A nanobody against an ArsR-type helix-turn-helix protein

The starting design is a 119-residue nanobody modelled against an HTH arsR-type domain-containing protein from Verrucomicrobiota, which it meets with all three CDR loops and part of its framework.

Target sequence, possibly a single domain of the protein: MPKIDCLPAMKALAEENRLRLMRLLLSGERSVNDLADATGMSQYNVSKHLRVLREAGLLTQEKQGQQRLYAIAPALAEHLADNASVLDLGCCQFDFKKLVS

Starting binder: QVQLAETGGGLVQPGGARTLSCAASESIPSFYSMGWYRQAPGKPRELVAEIFRSGITRYGDSLKGRFTISRDNAANTVNLQMNNLAPEDTALYYCNAKLYRGGEWHAYWGQGTQVTVSS

Folding the sequences together gives this model.
Amino acid sequence: MPKIDCLPAMKALAEENRLRLMRLLLSGERSVNDLADATGMSQYNVSKHLRVLREAGLLTQEKQGQQRLYAIAPALAEHLADNASVLDLGCCQFDFKKLVS
Amino acid sequence: QVQLAETGGGLVQPGGARTLSCAASESIPSFYSMGWYRQAPGKPRELVAEIFRSGITRYGDSLKGRFTISRDNAANTVNLQMNNLAPEDTALYYCNAKLYRGGEWHAYWGQGTQVTVSS
Repeated sequence: MPKIDCLPAMKALAEENRLRLMRLLLSGERSVNDLADATGMSQYNVSKHLRVLREAGLLTQEKQGQQRLYAIAPALAEHLADNASVLDLGCCQFDFKKLVS
Repeated sequence: QVQLAETGGGLVQPGGARTLSCAASESIPSFYSMGWYRQAPGKPRELVAEIFRSGITRYGDSLKGRFTISRDNAANTVNLQMNNLAPEDTALYYCNAKLYRGGEWHAYWGQGTQVTVSS
């Protein structure tokens, strides 16, 4: 199982728009277009934030036809089974139901 | 090259049941997870059910209880039991497998099998 490097992951999550994107991805796979529509952000800004999250090991991406689809990394998704709002990084947990923004 | 083949789709009456099966070309314990996703016309693809090598399962919103994912290592299949089907369940259902290899996550998909729930 791949290890999540805690500090980069925490830095990636310490931004309001990236937390909004992560919240949407907790329930399933989304394209950039879907995320832009749901958040009101431009596709460019969504892509930039998703890159930061993916480089921190929090997301995977795959090409499906002409679209890129993003999802929570499988090792992290396994922990969502009983706590769909709690992202468990090993070193810490983010409870998205308790976040103000 | 991992290959996944779905079977079990077709036409179903509302309230009916159906089992989908996914056969893999590699031994299924080698995957970190296998699962089912679906896509209805005009909608994004969504998680239906996922089973992890650990045996942990997760389901899409409001599908737990009606849908059950299981793994049969001897038959090398992952199965989705769908109960109490409604027109909203009409979609192309895809088998998916994920593994971590060479420092990267890899995802594999089947061609999909159509499930149509018509009144």

Every structure and outcome here is a computational prediction, and none is measured. Residues are numbered sequentially along each chain, not by an antibody scheme, and belong to the binder unless marked as the target's.

Y32 in CDR1 lies against target M1, P74, A75 and E78, and hydrogen-bonds to that glutamate. In CDR2, S54 also hydrogen-bonds to target E78, F52 and I56 rest against it, and R58 touches target A77 and A81. In CDR3, K98 meets target P74, Y100 meets target P2, and W105 spans both prolines. From the framework, R45 forms salt bridges with target E29 and E62, and W109 hydrogen-bonds to the latter. Each trial is compared with the reference, the best design so far, beginning with this one.

1. What does L99E do to binding? Prediction: it enhances binding. Neither leucine nor glutamate at this CDR3 position makes a lasting target contact. Elsewhere, I56 gains target A81 and D82, while R58 leaves target A81. Any benefit appears indirect, and the contacts do not establish its cause. L99E is carried forward into the reference.

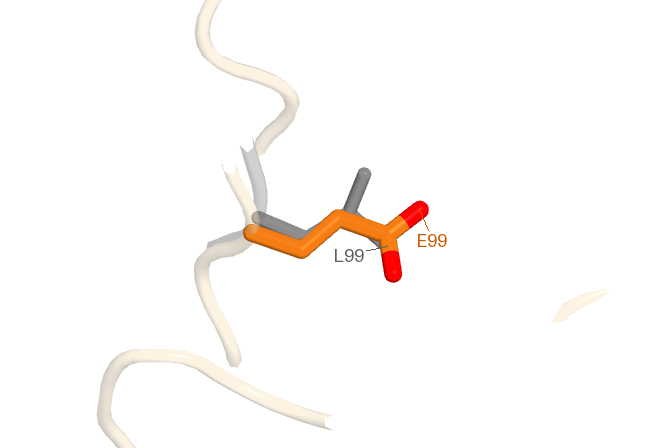
L99E, with no target residue near enough to draw; close-ups show old side chains in gray, new ones in orange and target residues in blue. These views use one predicted model apiece and draw its polar contacts as dashes; some don't hold up in repeat predictions, and the text doesn't count them.

2. If we swap in R58G, does the binder hold the target any differently? Prediction: yes, its hold is far weaker. Glycine loses the arginine's contact with target A77, and the pose shifts, taking I56 off target A81 and D82 and W105 off target A75. The long side chain may help brace CDR2 against the target helix.

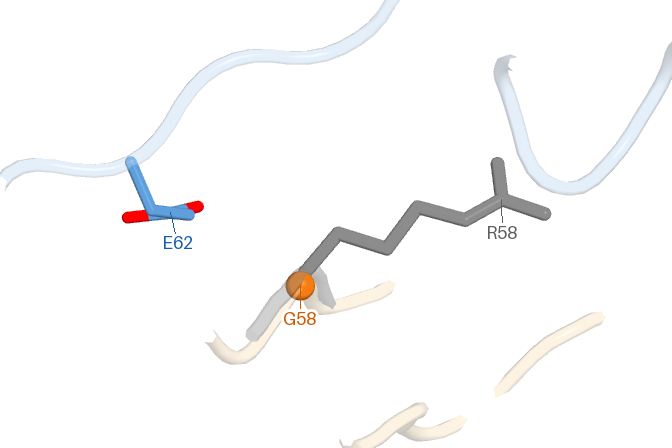
R58G, with the old binder overlaid on the new pose and target E62 drawn.

3. Does S54F reduce affinity for the target? Prediction: yes, affinity seems to fall sharply. Serine's hydroxyl bonds to target E78, whereas the variant has no reliable bound pose. Phenylalanine cannot supply that hydrogen bond, and its ring may crowd the site.

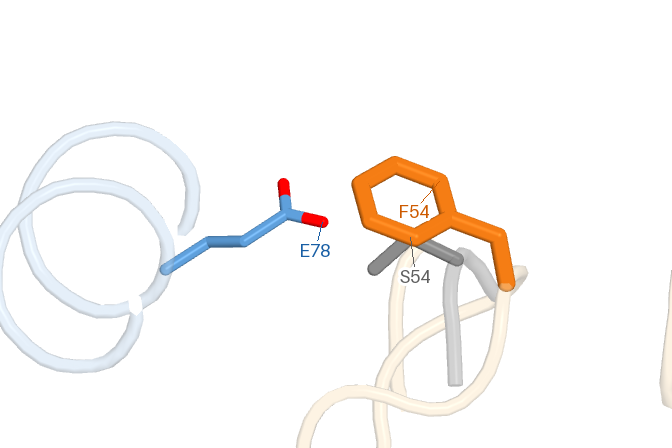
S54F overlaid on the reference pose, beside target E78.

4. How would you characterise the impact of W105D on the bound state? Prediction: it is strongly destabilised. The tryptophan covers target P2, T60, P74 and A75, and with aspartate there the binder cannot be placed with confidence. A short, charged side chain is probably a poor match for this largely nonpolar patch.

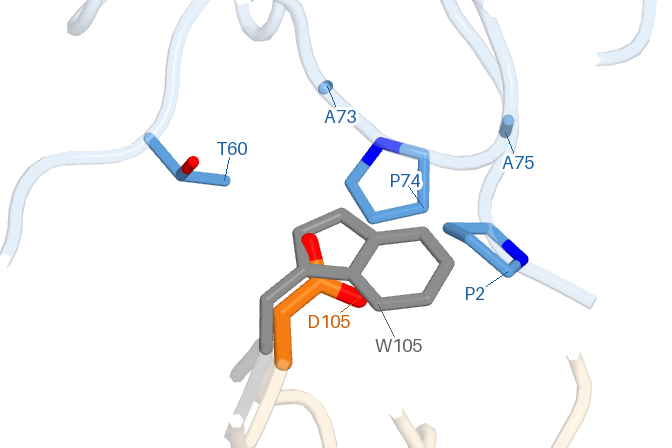
W105D overlaid on the reference pose, with target P2, T60, A73, P74 and A75.

5. Is S54D an improvement over the reference? Prediction: no, it is a large step backward for binding. No dependable pose emerges. Aspartate replaces a hydrogen-bond donor with a negative charge beside target E78, so repulsion is a plausible contributor.

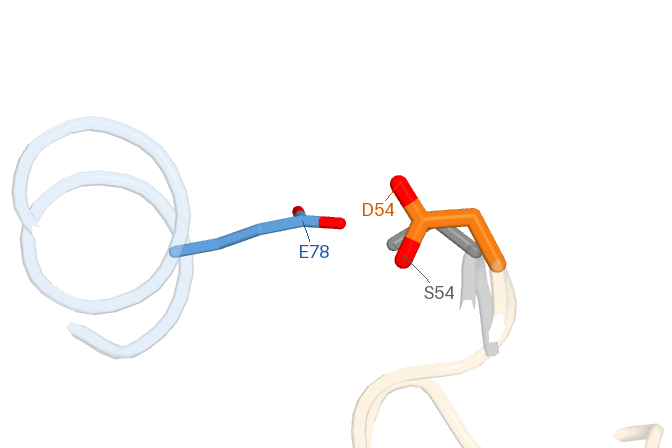
S54D and target E78, shown in the reference pose.

6. Is it fair to say that S30D outperforms the reference? Prediction: no, binding is on par. Neither residue at this CDR1 position keeps in contact with the target, which may be why the charge is tolerated. The mutation is not kept.

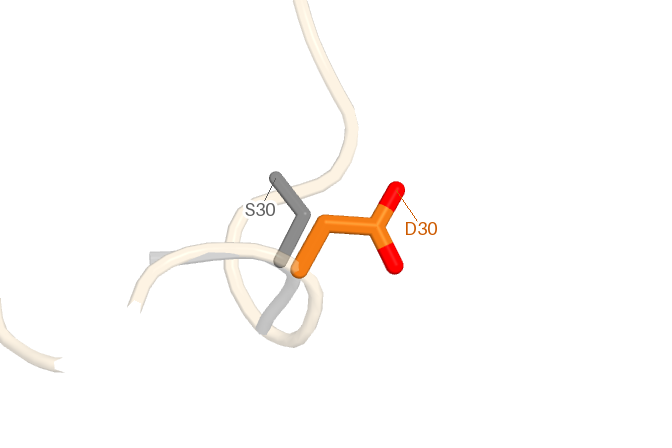
S30D, with no target residue close enough to show.

7. What effect does S54T have on binding? Prediction: it greatly impairs binding. Threonine keeps the hydrogen bond to target E78, but Y32 stops packing against that residue and I56 loses target A81 and D82, while R58 regains target A81. The bond alone is evidently not enough. With phenylalanine and aspartate also faring badly, the site may have little room for anything larger than serine.

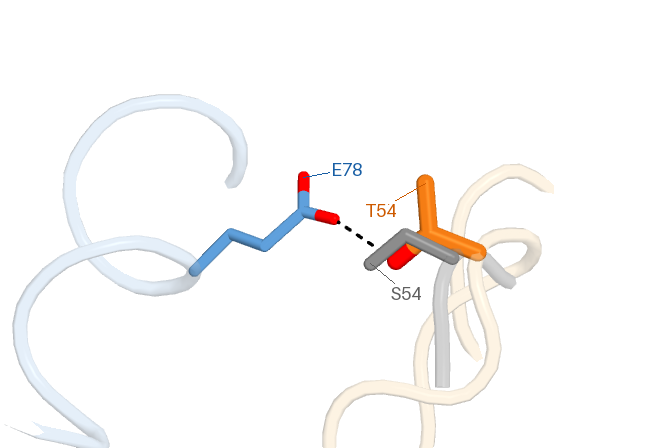
S54T beside target E78.

8. With F52Y+S54N+I56R swapped in, does the binder's hold change? Prediction: yes, it loses much of its hold. Y52 touches target E78 but gives up the phenylalanine's contact with target A77, and N54 preserves the hydrogen bond. R56 stays on target E78, leaves target A81 and forms a salt bridge with target D82. R58 gains a hydrogen bond to the backbone of target L26, while W105 loses target A75. The new polar contacts may not repay the lost nonpolar packing, though no single mutation can be blamed.

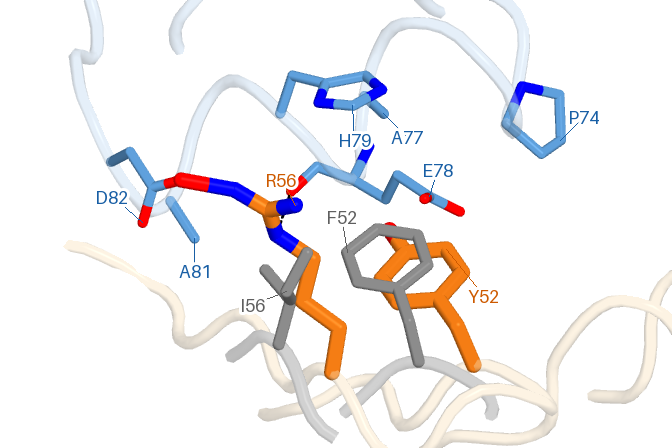
I56R and F52Y among target P74, A77, E78, A81 and D82.

9. Does R58H lower affinity? Prediction: yes, affinity seems to drop steeply. Arginine reaches target A77, but the histidine variant finds no convincing pose. Its shorter ring, like glycine earlier, may lack the necessary reach.

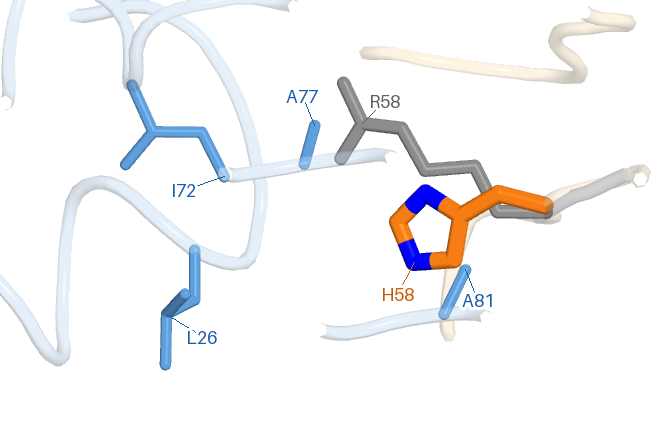
R58H overlaid on the reference pose, with target L26, I72, A77 and A81.

10. How does S54F+T57W+W105D affect the bound state? Prediction: it is severely destabilised. No trustworthy pose remains. The side chains that bond to target E78 and cover the target's proline patch are both replaced, each by a mutation already damaging alone. T57 in CDR2 only grazes target A81, and the effect of tryptophan there cannot be separated out.

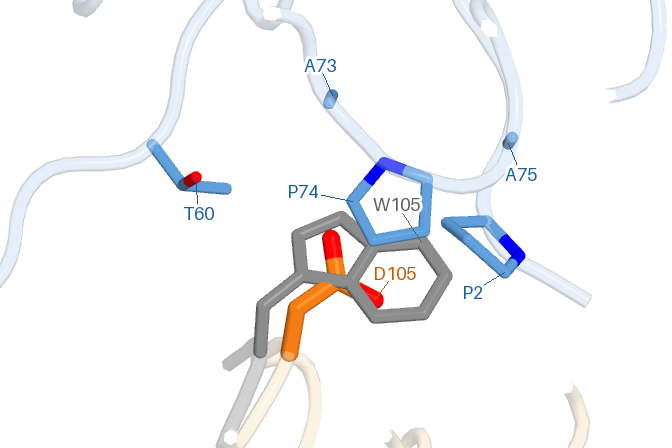
W105D in the reference pose, facing target P2, T60, A73, P74 and A75.

11. Does Y32F+F52M+I56R improve on the reference? Prediction: no, it is a major setback for binding. The variant's placement is uncertain. Y32F removes the hydroxyl that bonds to target E78, F52M removes the ring lying on target A77 and E78, and I56R puts a charge where isoleucine meets target E78, A81 and D82. Any of these could contribute.

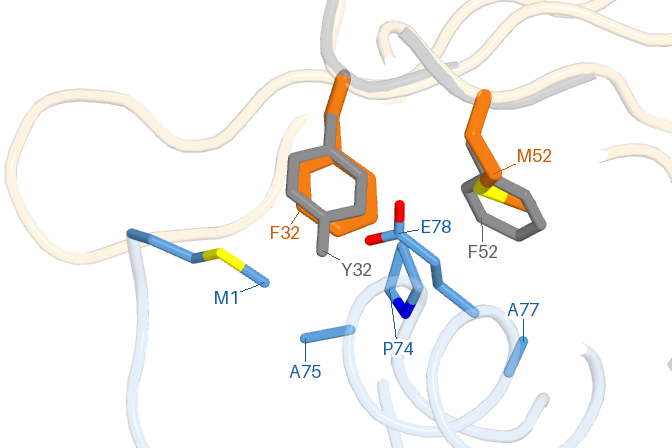
Y32F and F52M overlaid on the reference pose, with target M1, P74, A75, A77 and E78.

12. Can we say that F52N outperforms the reference? Prediction: no, it binds far less well. The phenyl ring rests on target A77 and E78, and the asparagine variant has no reliable pose. This lone mutation suggests that a small polar side chain cannot stand in for a broad hydrophobic one here.

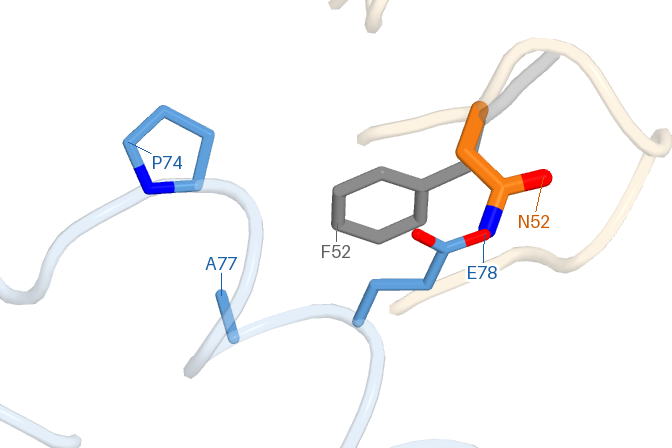
F52N in the reference pose, near target P74, A77 and E78.

13. What does F52G+S54T+Y100W do to binding? Prediction: it impairs binding severely. The binder cannot be confidently positioned. Glycine strips away the ring against target A77 and E78, threonine repeats a costly change beside target E78, and tryptophan enlarges the residue on target P2. In such company, Y100W cannot be judged.

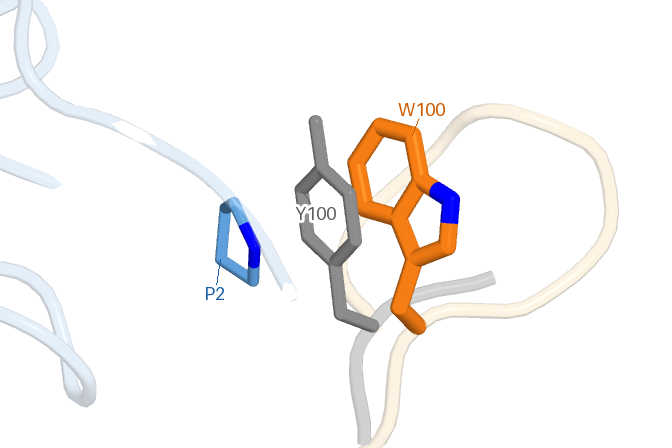
Y100W overlaid on the reference pose, beside target P2.

14. If we substitute R58V, does the binder hold on any differently? Prediction: yes, far more weakly. No credible pose is found, although valine is hydrophobic and might seem suited to target A77. Three shorter replacements have now fared badly, suggesting that arginine's length, its charged tip or both matter.

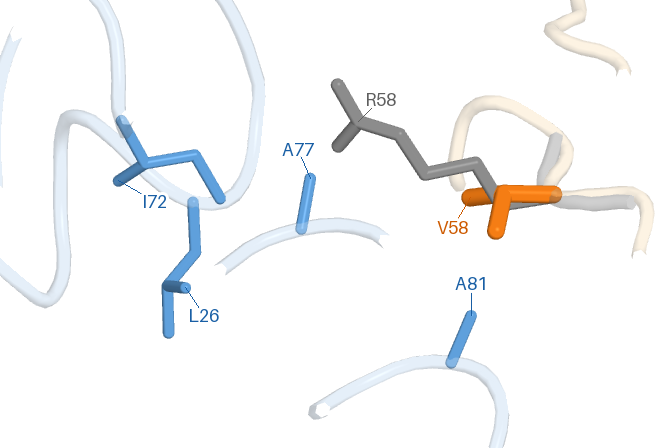
R58V in the reference pose, with target L26, I72, A77 and A81.

15. Does A107R reduce the binder's affinity? Prediction: yes, affinity seems to decrease greatly. This CDR3 alanine just brushes target E62, and the variant yields no dependable pose. Arginine could in principle pair with that glutamate, but there may be too little space for it.

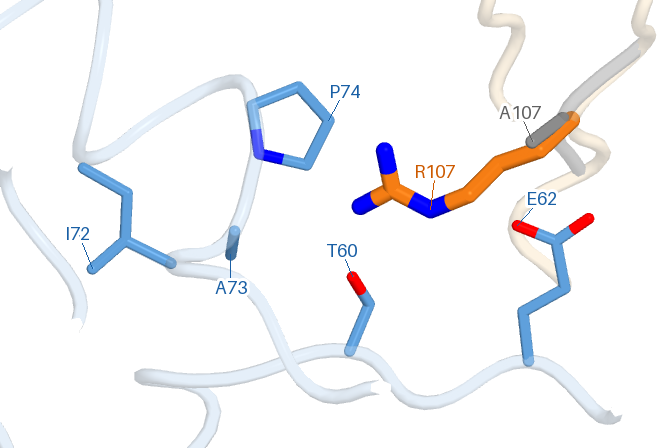
A107R overlaid on the reference pose, with target T60, E62, I72, A73 and P74.

16. How would you describe the impact of Y32G+F52M+Y100L on the bound state? Prediction: it is heavily destabilised. Three aromatic rings go at once: one on target M1, P74, A75 and E78, one on target A77 and E78, and one on target P2. No clear pose results. Lost packing and the lost Y32 hydrogen bond are likely causes, in unknown shares.

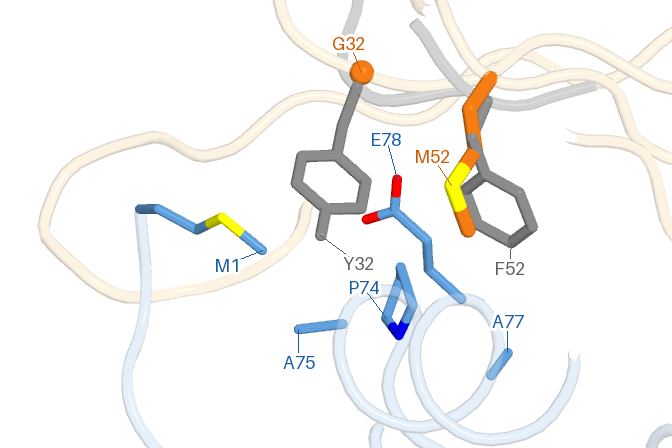
Y32G and F52M in the reference pose, with target M1, P74, A75, A77 and E78.

17. Is I56L+K98H+R101A an improvement over the reference? Prediction: yes, binding improves. L56 keeps target A81 but drops the isoleucine's contacts with target E78 and D82. In CDR3, H98 rests on target P74 as lysine does, and neither residue at 101 has a lasting contact. The gains appear in the framework: P44 meets target R30, E46 forms a salt bridge with it, and R45 makes a backbone-to-backbone hydrogen bond with target E29. The binder may be seated better, though no one mutation can take the credit. All three are kept.

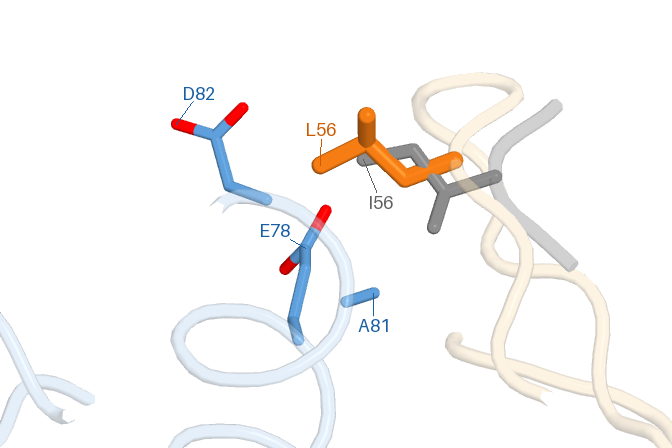
I56L beside target E78, A81 and D82.

The best design overall is I56L+K98H+L99E+R101A, predicted to bind far better than the starting design, with a confidently modelled interface.

Final binder: QVQLAETGGGLVQPGGARTLSCAASESIPSFYSMGWYRQAPGKPRELVAEIFRSGLTRYGDSLKGRFTISRDNAANTVNLQMNNLAPEDTALYYCNAHEYAGGEWHAYWGQGTQVTVSS

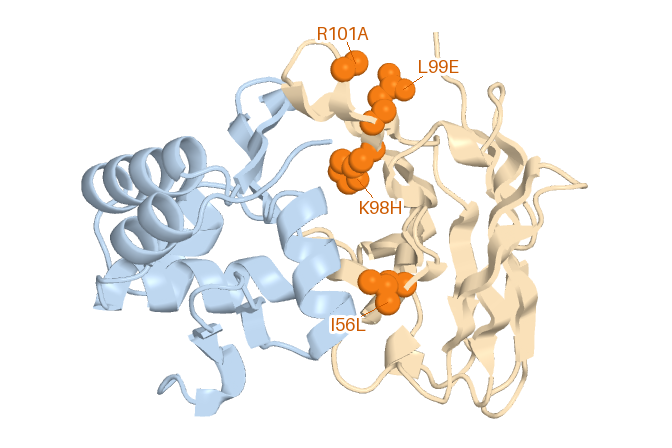
The final complex, with the target in pale blue, the binder in pale orange and the side chains that differ from the start as orange spheres.

What, then, does this target want? The predictions favor hydroxyl donors at Y32 and S54 for target E78, with 54 kept as small as serine. They favor broad aromatic side chains at F52, against the helix around target A77, and at W105, across target P2, T60, P74 and A75. Position 58 does best as arginine, which in the final model lies along target A77, L80 and A81 and bonds to the backbone of target L26.

Around that core, the favored design sets L56 on target A81, H98 on target P74 and Y100 on target P2, though none of these is tested alone. Framework residues 44 to 47 engage target S27, E29 and R30, and W109 bonds to target E62. Acidic side chains are accepted at 30 and 99, which make no steady contact. The predictions argue against enlarging or charging 54, shortening 58, putting small polar residues at 52 or 105, and placing a bulky arginine at 107.